Designing an antibody Fv against an RNA-binding protein from Bacilli

The target is an RNA-binding protein from Bacilli, or possibly one domain of it: MKTHYLKIAPIFYRDVVSGKKKFEIRVNDRNFLEGDHLILHEYENGEYTGNEVEVLVTYIPDFPLPDDYVVMGIELYKEESQ

The starting Fv, numbered sequentially along each chain, is: VH: QVQLQESGPGLVAPSQSLSITCTVSGFPIFLRTINWVRQPPGKGLEWLGMIAYGEMTRYNSALKSRLSISKDNSKSQVFLKMNSLHTDDTARYYCARQYAFTFAYWGQGTTVTVSS VL: DIVLTQSPASLSASVGETVTITCRASGNIDNEVAWYQQKQGKSPQLLVYYASRLSDGVPSRFSGSGSGTQYSLKINSLQPDDFGSYYCQHSYSYGTFGGGTKLEIK

Structure prediction before any mutation:
């Protein structure tokens, strides 16, 4: 189980945190696997905004896409506090 | 399990500087945004600033000239420094970890009194 | 910068009553609103995010609503444990907080 950190544009960041966007499409340059975590860092105009969200990769279809793209089903992940 | 804990000086004289340390556990801080919030006695919450991925910082515009936030990833610590203290800076100071667009994880806070 | 105006500043109510706290934004904030509860001497705790979604472990008698510039937190059937202060926040940029509402139980 790996944690990957990726950039995300503000409009898509908002859609992920709102629950509207339940997937990510990326070039599979990192060997993404089901059960991996993504930390999506909002990035705008060449800099990080400070907004971030963690998601769990719940499903990767066994369906080949052009140019080594992968579709990943995601859900918001919130760590336990003590 | 995500935990944050602030430690600070307790009592500081006016015109001096304040340094507060937020020590965290349960997550690597280089991946996360840590915010500082203060609360004067009997008053509301005031956001001070944050440090994010890439060590990007942002500050409350009213306080920006006096604030500095930094971190040491190897020690899992975030530092708040505030210069030129006034008695109005007396408050409980919190660090909080951002989750999405909320502050879901808070430290206990540490009280700082600015008094001569 | 977005300014949040929270009302009322203080409120007294009896156990079993229903109360509503409001948060008005100076511009549209697209449901990017959180509500926090702070009991005396304790750190704030997240109750509601994205205007209407309950944080884990929050009783269903709490509910958030609103859109655009007007948002509300409603507490049904007040319990003794509900007294304290409540804050709204526009968390998308700069962590802007409302001024707070102190809820006192009669």
């Amino acid at each position: 189980m790996k944690t990957h950190y990726l950039k995300i544009a503000p409009i898509f960041y908002r859609d992920v945190v709102s629950g509207k966007k339940k997937f990510e499409i990326r070039v599979n340059d990192r060997n993404f696997l089901e059960g991996d975590h993504l930390i999506l860092h909002e990035y705008e105009n060449g800099e990080y905004t400070g907004n971030e969200v963690e998601v769990l990769v719940t499903y990767i279809p066994d369906f080949p896409l052009p140019d080594d793209y992968v579709v990943m089903g995601i859900e918001l992940y919130k760590e336990e506090s003590q | 399990q995500v935990q944050l804990q602030e430690s600070g000086p307790g009592l500081v004289a006016p015109s001096q500087s304040l340094s507060i340390t937020c020590t965290v556990s349960g997550f690597p801080i280089f991946l996360r945004t840590i915010n500082w919030v203060r609360q004067p006695p009997g008053k509301g919450l005031e956001w001070l600033g944050m440090i994010a991925y890439g060590e990007m910082t942002r500050y409350n515009s009213a306080l920006k000239s006096r604030l500095s936030i930094s971190k040491d990833n190897s020690k899992s610590q975030v530092f708040l420094k505030m210069n030129s203290l006034h008695t109005d800076d007396t408050a409980r100071y919190y660090c909080a970890r951002q989750y999405a667009f909320t502050f879901a994880y808070w430290g206990q806070g540490t009280t700082v009194t600015v008094s001569s | 910068d977005i300014v949040l105006t929270q009302s009322p500043a203080s409120l007294s109510a009896s156990v079993g009553e229903t109360v509503t706290i409001t948060c008005r934004a100076s511009g549209n904030i697209d449901n990017e609103v959180a509500w926090y509860q702070q009991k005396q001497g304790k750190s704030p705790q997240l109750l509601v995010y994205y205007a209407s979604r309950l944080s884990d472990g929050v009783p269903s008698r709490f509910s958030g609503s609103g859109s655009g510039t007007q948002y509300s937190l409603k507490i049904n059937s007040l319990q003794p444990d509900d007294f304290g202060s409540y804050y709204c926040q526009h968390s998308y940029s700069y962590g802007t907080f409302g001024g707070g509402t102190k809820l006192e139980i009669k």

All structures and effects on binding here are computational judgments of a predicted interface, and none is measured.

1. Swapping heavy-chain arginine 32 to valine, in CDR-H1, gives far lower predicted binding strength than the starting baseline. Arg32 forms salt bridges with target Glu52, Glu54 and Glu79 and rests against Ile39. The variant cannot be placed reliably, but a short, neutral valine presumably leaves that acidic cluster without a partner.

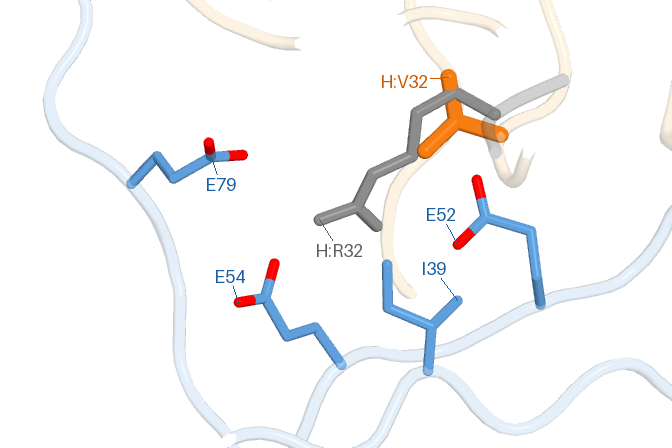
Heavy-chain arginine 32 to valine, overlaid on the earlier pose, with the old side chain gray, the new one orange, and target Ile39, Glu52, Glu54 and Glu79 blue. Here and below, any dashes link polar atoms that lie close in one sampled model; the discussion ignores those that don't recur across predictions.

2. With light-chain glutamate 32 to tyrosine, in CDR-L1, the modelled grip is tighter than before. A salt bridge to target Arg14 gives way to packing against the same residue, suggesting that a ring can serve better here than an opposite charge. This variant becomes the baseline.

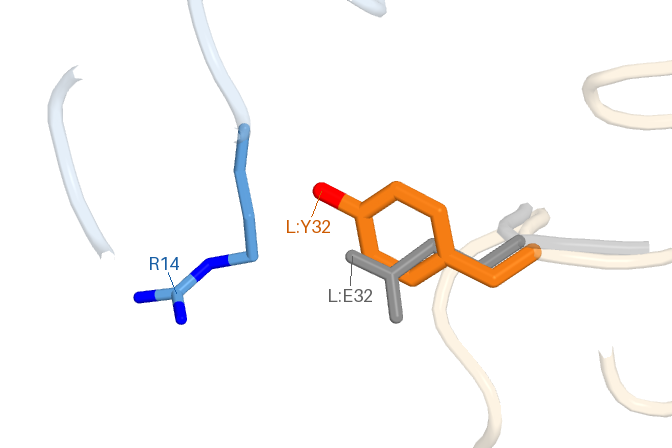
Light-chain glutamate 32 to tyrosine, beside target Arg14.

3. Combining heavy-chain arginine 97 to phenylalanine and tyrosine 99 to arginine (CDR-H3) with light-chain tyrosine 94 to tryptophan (CDR-L3) sharply lowers predicted affinity. In the baseline, Arg97 pairs with target Glu79, Tyr99 lies against target Lys78, and Tyr94 only grazes the target. No dependable pose emerges. Losing a salt bridge and putting a positive charge near Lys78 could both hurt, but the effects cannot be separated.

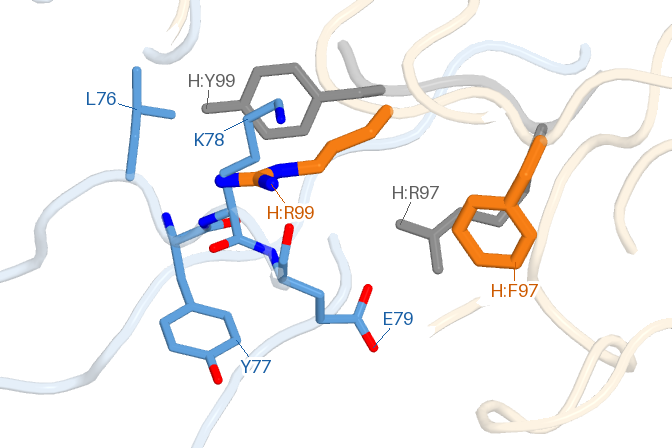
Heavy-chain tyrosine 99 to arginine and arginine 97 to phenylalanine, overlaid on the earlier pose near target Leu76, Tyr77, Lys78 and Glu79.

4. For heavy-chain arginine 32 to tyrosine, computed binding strength falls below the baseline. Tyrosine still leans on target Ile39 and hydrogen-bonds to Glu54, but the salt bridges are gone. Those remaining contacts may explain why it costs less than valine does.

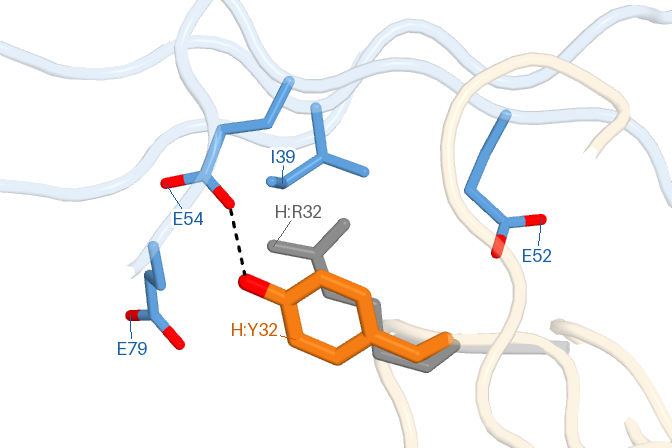
Heavy-chain arginine 32 to tyrosine, with target Ile39, Glu52, Glu54 and Glu79.

5. Heavy-chain methionine 56 to valine, in CDR-H2, leaves the predicted grip about where it was. Methionine touches target Thr49, whereas valine touches neighboring Tyr48, apparently an even trade. The baseline keeps methionine.

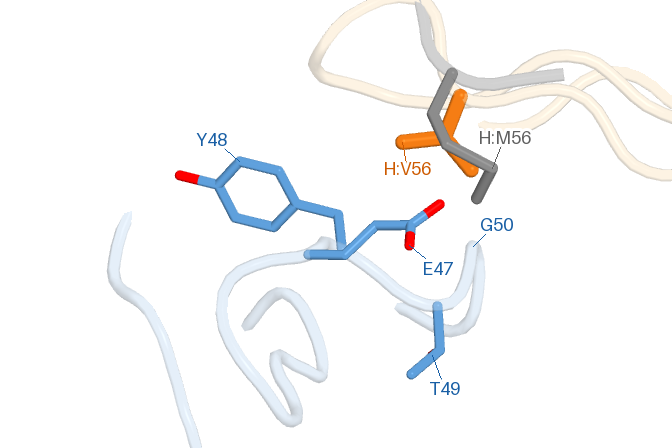
Heavy-chain methionine 56 to valine, near target Glu47, Tyr48, Thr49 and Gly50.

6. Together, heavy-chain arginine 32 to valine, methionine 50 to asparagine and tyrosine 53 to methionine greatly reduce expected affinity. In the baseline's CDR-H2, Met50 only brushes target Thr49 and Gly50, while Tyr53 nestles against target Tyr5, His41 and Tyr48. The variant's placement is uncertain. Since the valine swap is very damaging alone, this says little about the other two.

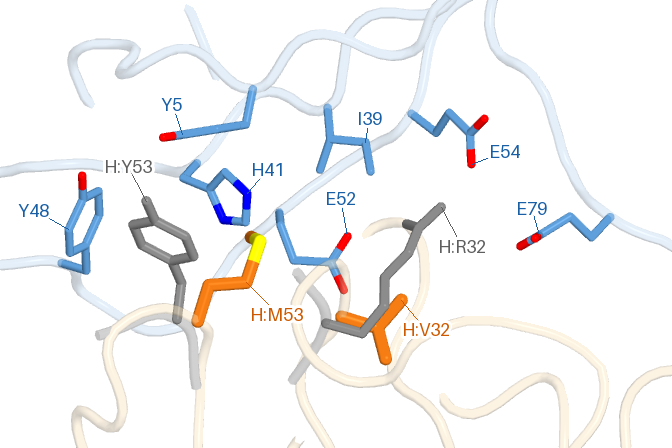
Heavy-chain tyrosine 53 to methionine and arginine 32 to valine, overlaid on the earlier pose with target Tyr5, Ile39, His41, Tyr48, Glu52, Glu54 and Glu79.

7. With light-chain serine 55 to glutamine, in CDR-L2, predicted binding strength seems level with the baseline. Serine hardly reaches target Lys78, while the longer glutamine hydrogen-bonds to it and lies against it. The added contacts bring no clear benefit, so serine stays.

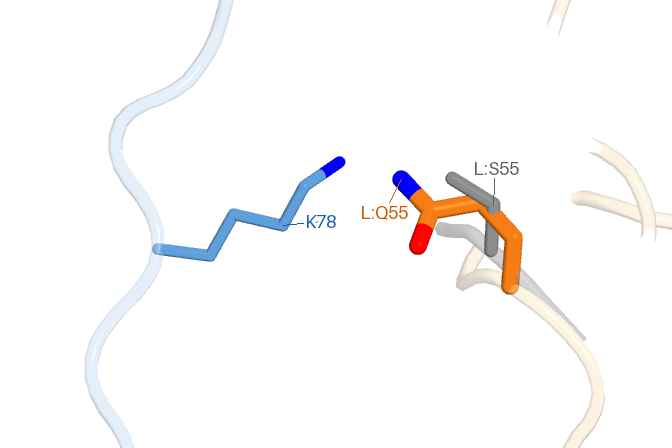
Light-chain serine 55 to glutamine, beside target Lys78.

8. Heavy-chain tyrosine 53 to arginine makes the modelled grip much looser. The swap removes the ring that sits against target Tyr5, His41 and Tyr48, and no trustworthy pose shows what arginine does instead. This aromatic patch probably suits a flat ring better than a flexible, charged side chain.

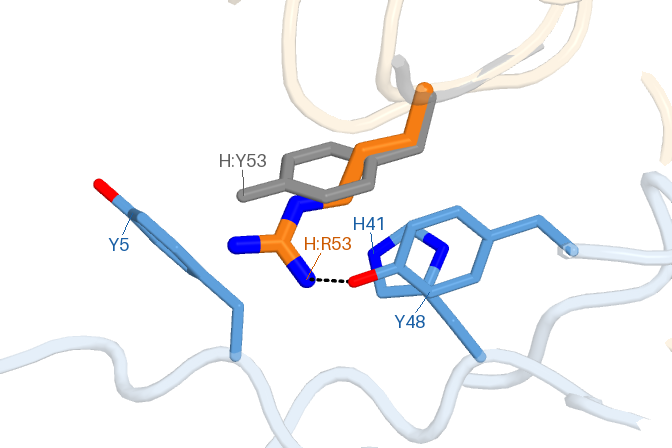
Heavy-chain tyrosine 53 to arginine, with target Tyr5, His41 and Tyr48.

9. Against the baseline, heavy-chain arginine 32 to glutamine lowers predicted affinity steeply. Its contacts cannot be assigned with confidence, but glutamine has no charge to offer target Glu52, Glu54 and Glu79. With valine and tyrosine also falling short, the likely requirement is a long, positive side chain, and polarity alone seems insufficient.

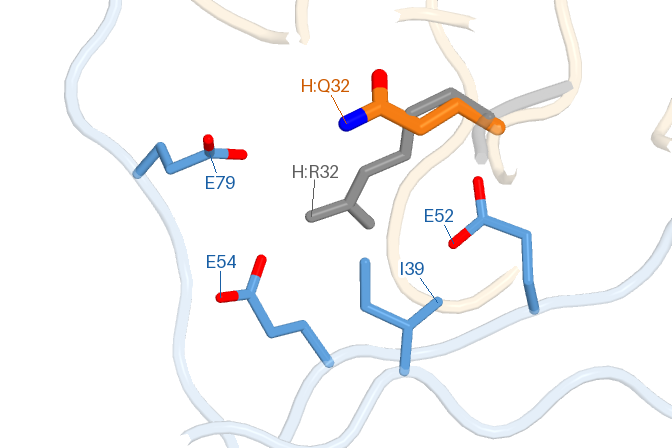
Heavy-chain arginine 32 to glutamine, overlaid on the earlier pose beside target Ile39, Glu52, Glu54 and Glu79.

10. For heavy-chain arginine 58 to lysine (CDR-H2) and phenylalanine 101 to serine (CDR-H3), plus light-chain aspartate 30 to tyrosine (CDR-L1), computed binding strength is far higher than the baseline's. Lys58 preserves the salt bridge to target Glu47. Where Phe101 presses against target Tyr13, Arg14, Val17 and Asn51, Ser101 keeps the Asn51 contact, hydrogen-bonds to Tyr13 and pairs backbone to backbone with target Glu52. Light-chain Tyr30 skims target Arg14, where aspartate has no consistent contact.

Nearby, heavy-chain Gln98 gains contact with target Glu52, and light-chain Tyr32 with target Glu42. The small serine may let the loops settle closer, though no single swap can take the credit. All three enter the baseline.

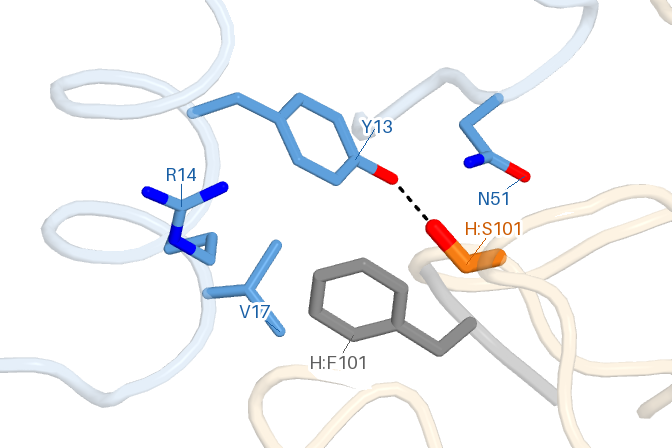
Heavy-chain phenylalanine 101 to serine, with target Tyr13, Arg14, Val17 and Asn51.

11. With light-chain tyrosine 32 to glutamine, the predicted grip is looser than before. By now Tyr32 lies against target Tyr13, Arg14 and Glu42 and hydrogen-bonds to Glu42. Glutamine keeps only the Arg14 contact, which suggests that it cannot span the same surface.

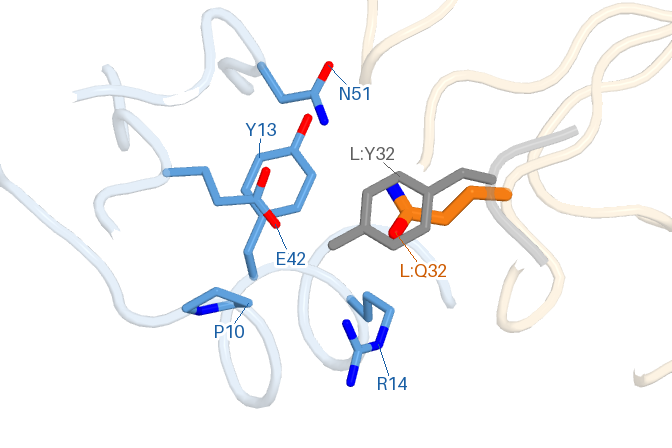
Light-chain tyrosine 32 to glutamine, near target Pro10, Tyr13, Arg14, Glu42 and Asn51.

12. Light-chain tyrosine 32 to phenylalanine lowers modelled affinity relative to the baseline. The ring touches target Arg14 and Val17 but loses Tyr13 and Glu42, including the hydrogen bond. The tyrosine hydroxyl therefore appears to matter, although the salt bridge between heavy-chain Lys58 and target Glu47 also disappears. Tyrosine stays.

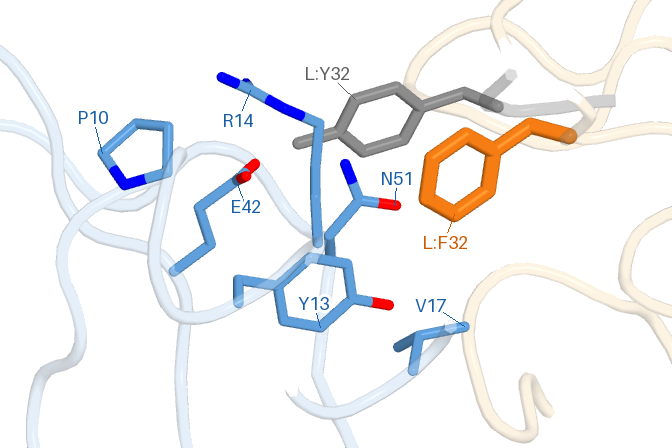
Light-chain tyrosine 32 to phenylalanine, near target Tyr13, Arg14, Val17 and Glu42.

13. For heavy-chain phenylalanine 30 to tyrosine, in CDR-H1, expected binding strength is about level with the baseline. Either ring makes only glancing contact with target Tyr5, so the hydroxyl seems to have little to do. The swap is not kept.

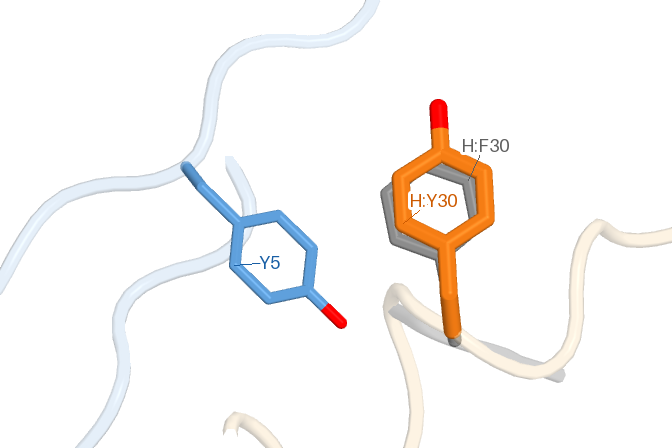
Heavy-chain phenylalanine 30 to tyrosine, beside target Tyr5.

14. Heavy-chain leucine 31 to glutamate, in CDR-H1, tightens the predicted grip. Like leucine, glutamate rests on target Tyr5 and Ile39 and hydrogen-bonds through its backbone to His41. It also adds a hydrogen bond to Tyr5, a plausible source of the gain, although heavy-chain Ser101 loses its backbone pairing with target Glu52. This becomes the baseline.

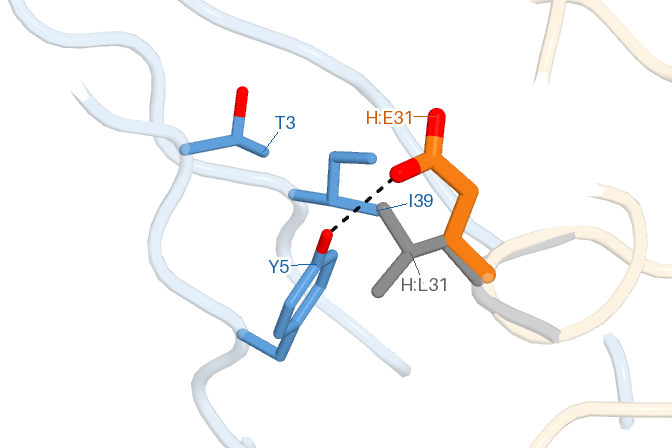
Heavy-chain leucine 31 to glutamate, with target Thr3, Tyr5 and Ile39.

15. Heavy-chain arginine 97 to lysine keeps computed affinity roughly at baseline. Both form the salt bridge to target Glu79, so either positive group seems adequate. Heavy-chain Glu31 loses its hydrogen bond to target Tyr5 as contacts shift elsewhere, a reason not to lean too hard on any one bond. Arginine stays.

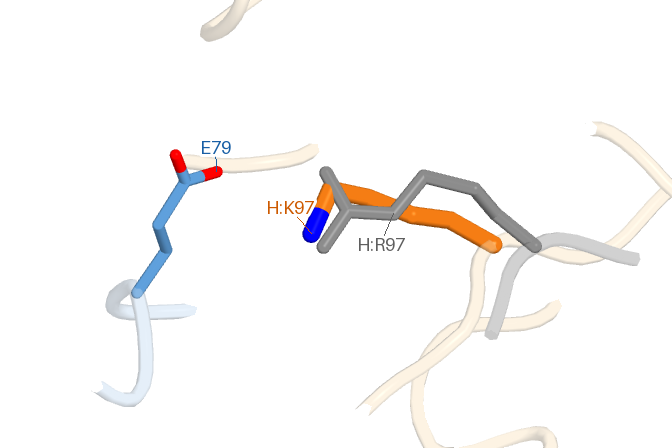
Heavy-chain arginine 97 to lysine, beside target Glu79.

The best design overall is variant 14, predicted to bind far better than the start. It carries heavy-chain Glu31, Lys58 and Ser101 with light-chain Tyr30 and Tyr32: VH: QVQLQESGPGLVAPSQSLSITCTVSGFPIFERTINWVRQPPGKGLEWLGMIAYGEMTKYNSALKSRLSISKDNSKSQVFLKMNSLHTDDTARYYCARQYASTFAYWGQGTTVTVSS VL: DIVLTQSPASLSASVGETVTITCRASGNIYNYVAWYQQKQGKSPQLLVYYASRLSDGVPSRFSGSGSGTQYSLKINSLQPDDFGSYYCQHSYSYGTFGGGTKLEIK

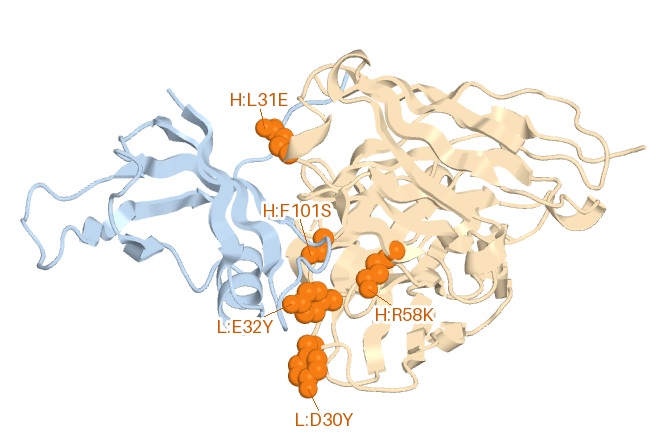
The final complex, with the target pale blue, the binder pale orange and side chains that differ from the start as orange spheres.

So what does this target want? The predictions favor arginine at heavy-chain 32, facing target Glu52, Glu54 and Glu79, and tyrosine at heavy-chain 53, against target Tyr5, His41 and Tyr48. At light-chain 32 they favor tyrosine, with a ring for target Arg14 and a hydroxyl for Glu42. At heavy-chain 31 they prefer glutamate, which can both pack and hydrogen-bond at target Tyr5.

Heavy-chain Ser101 and Lys58 with light-chain Tyr30 are favored as a set, and heavy-chain 97 accepts arginine or lysine opposite target Glu79. Heavy-chain 30 and 56 and light-chain 55 are indifferent to the swaps tried. Above all, the predictions argue against neutralizing heavy-chain Arg32, putting arginine in place of heavy-chain Tyr53, or stripping the ring or hydroxyl from light-chain Tyr32.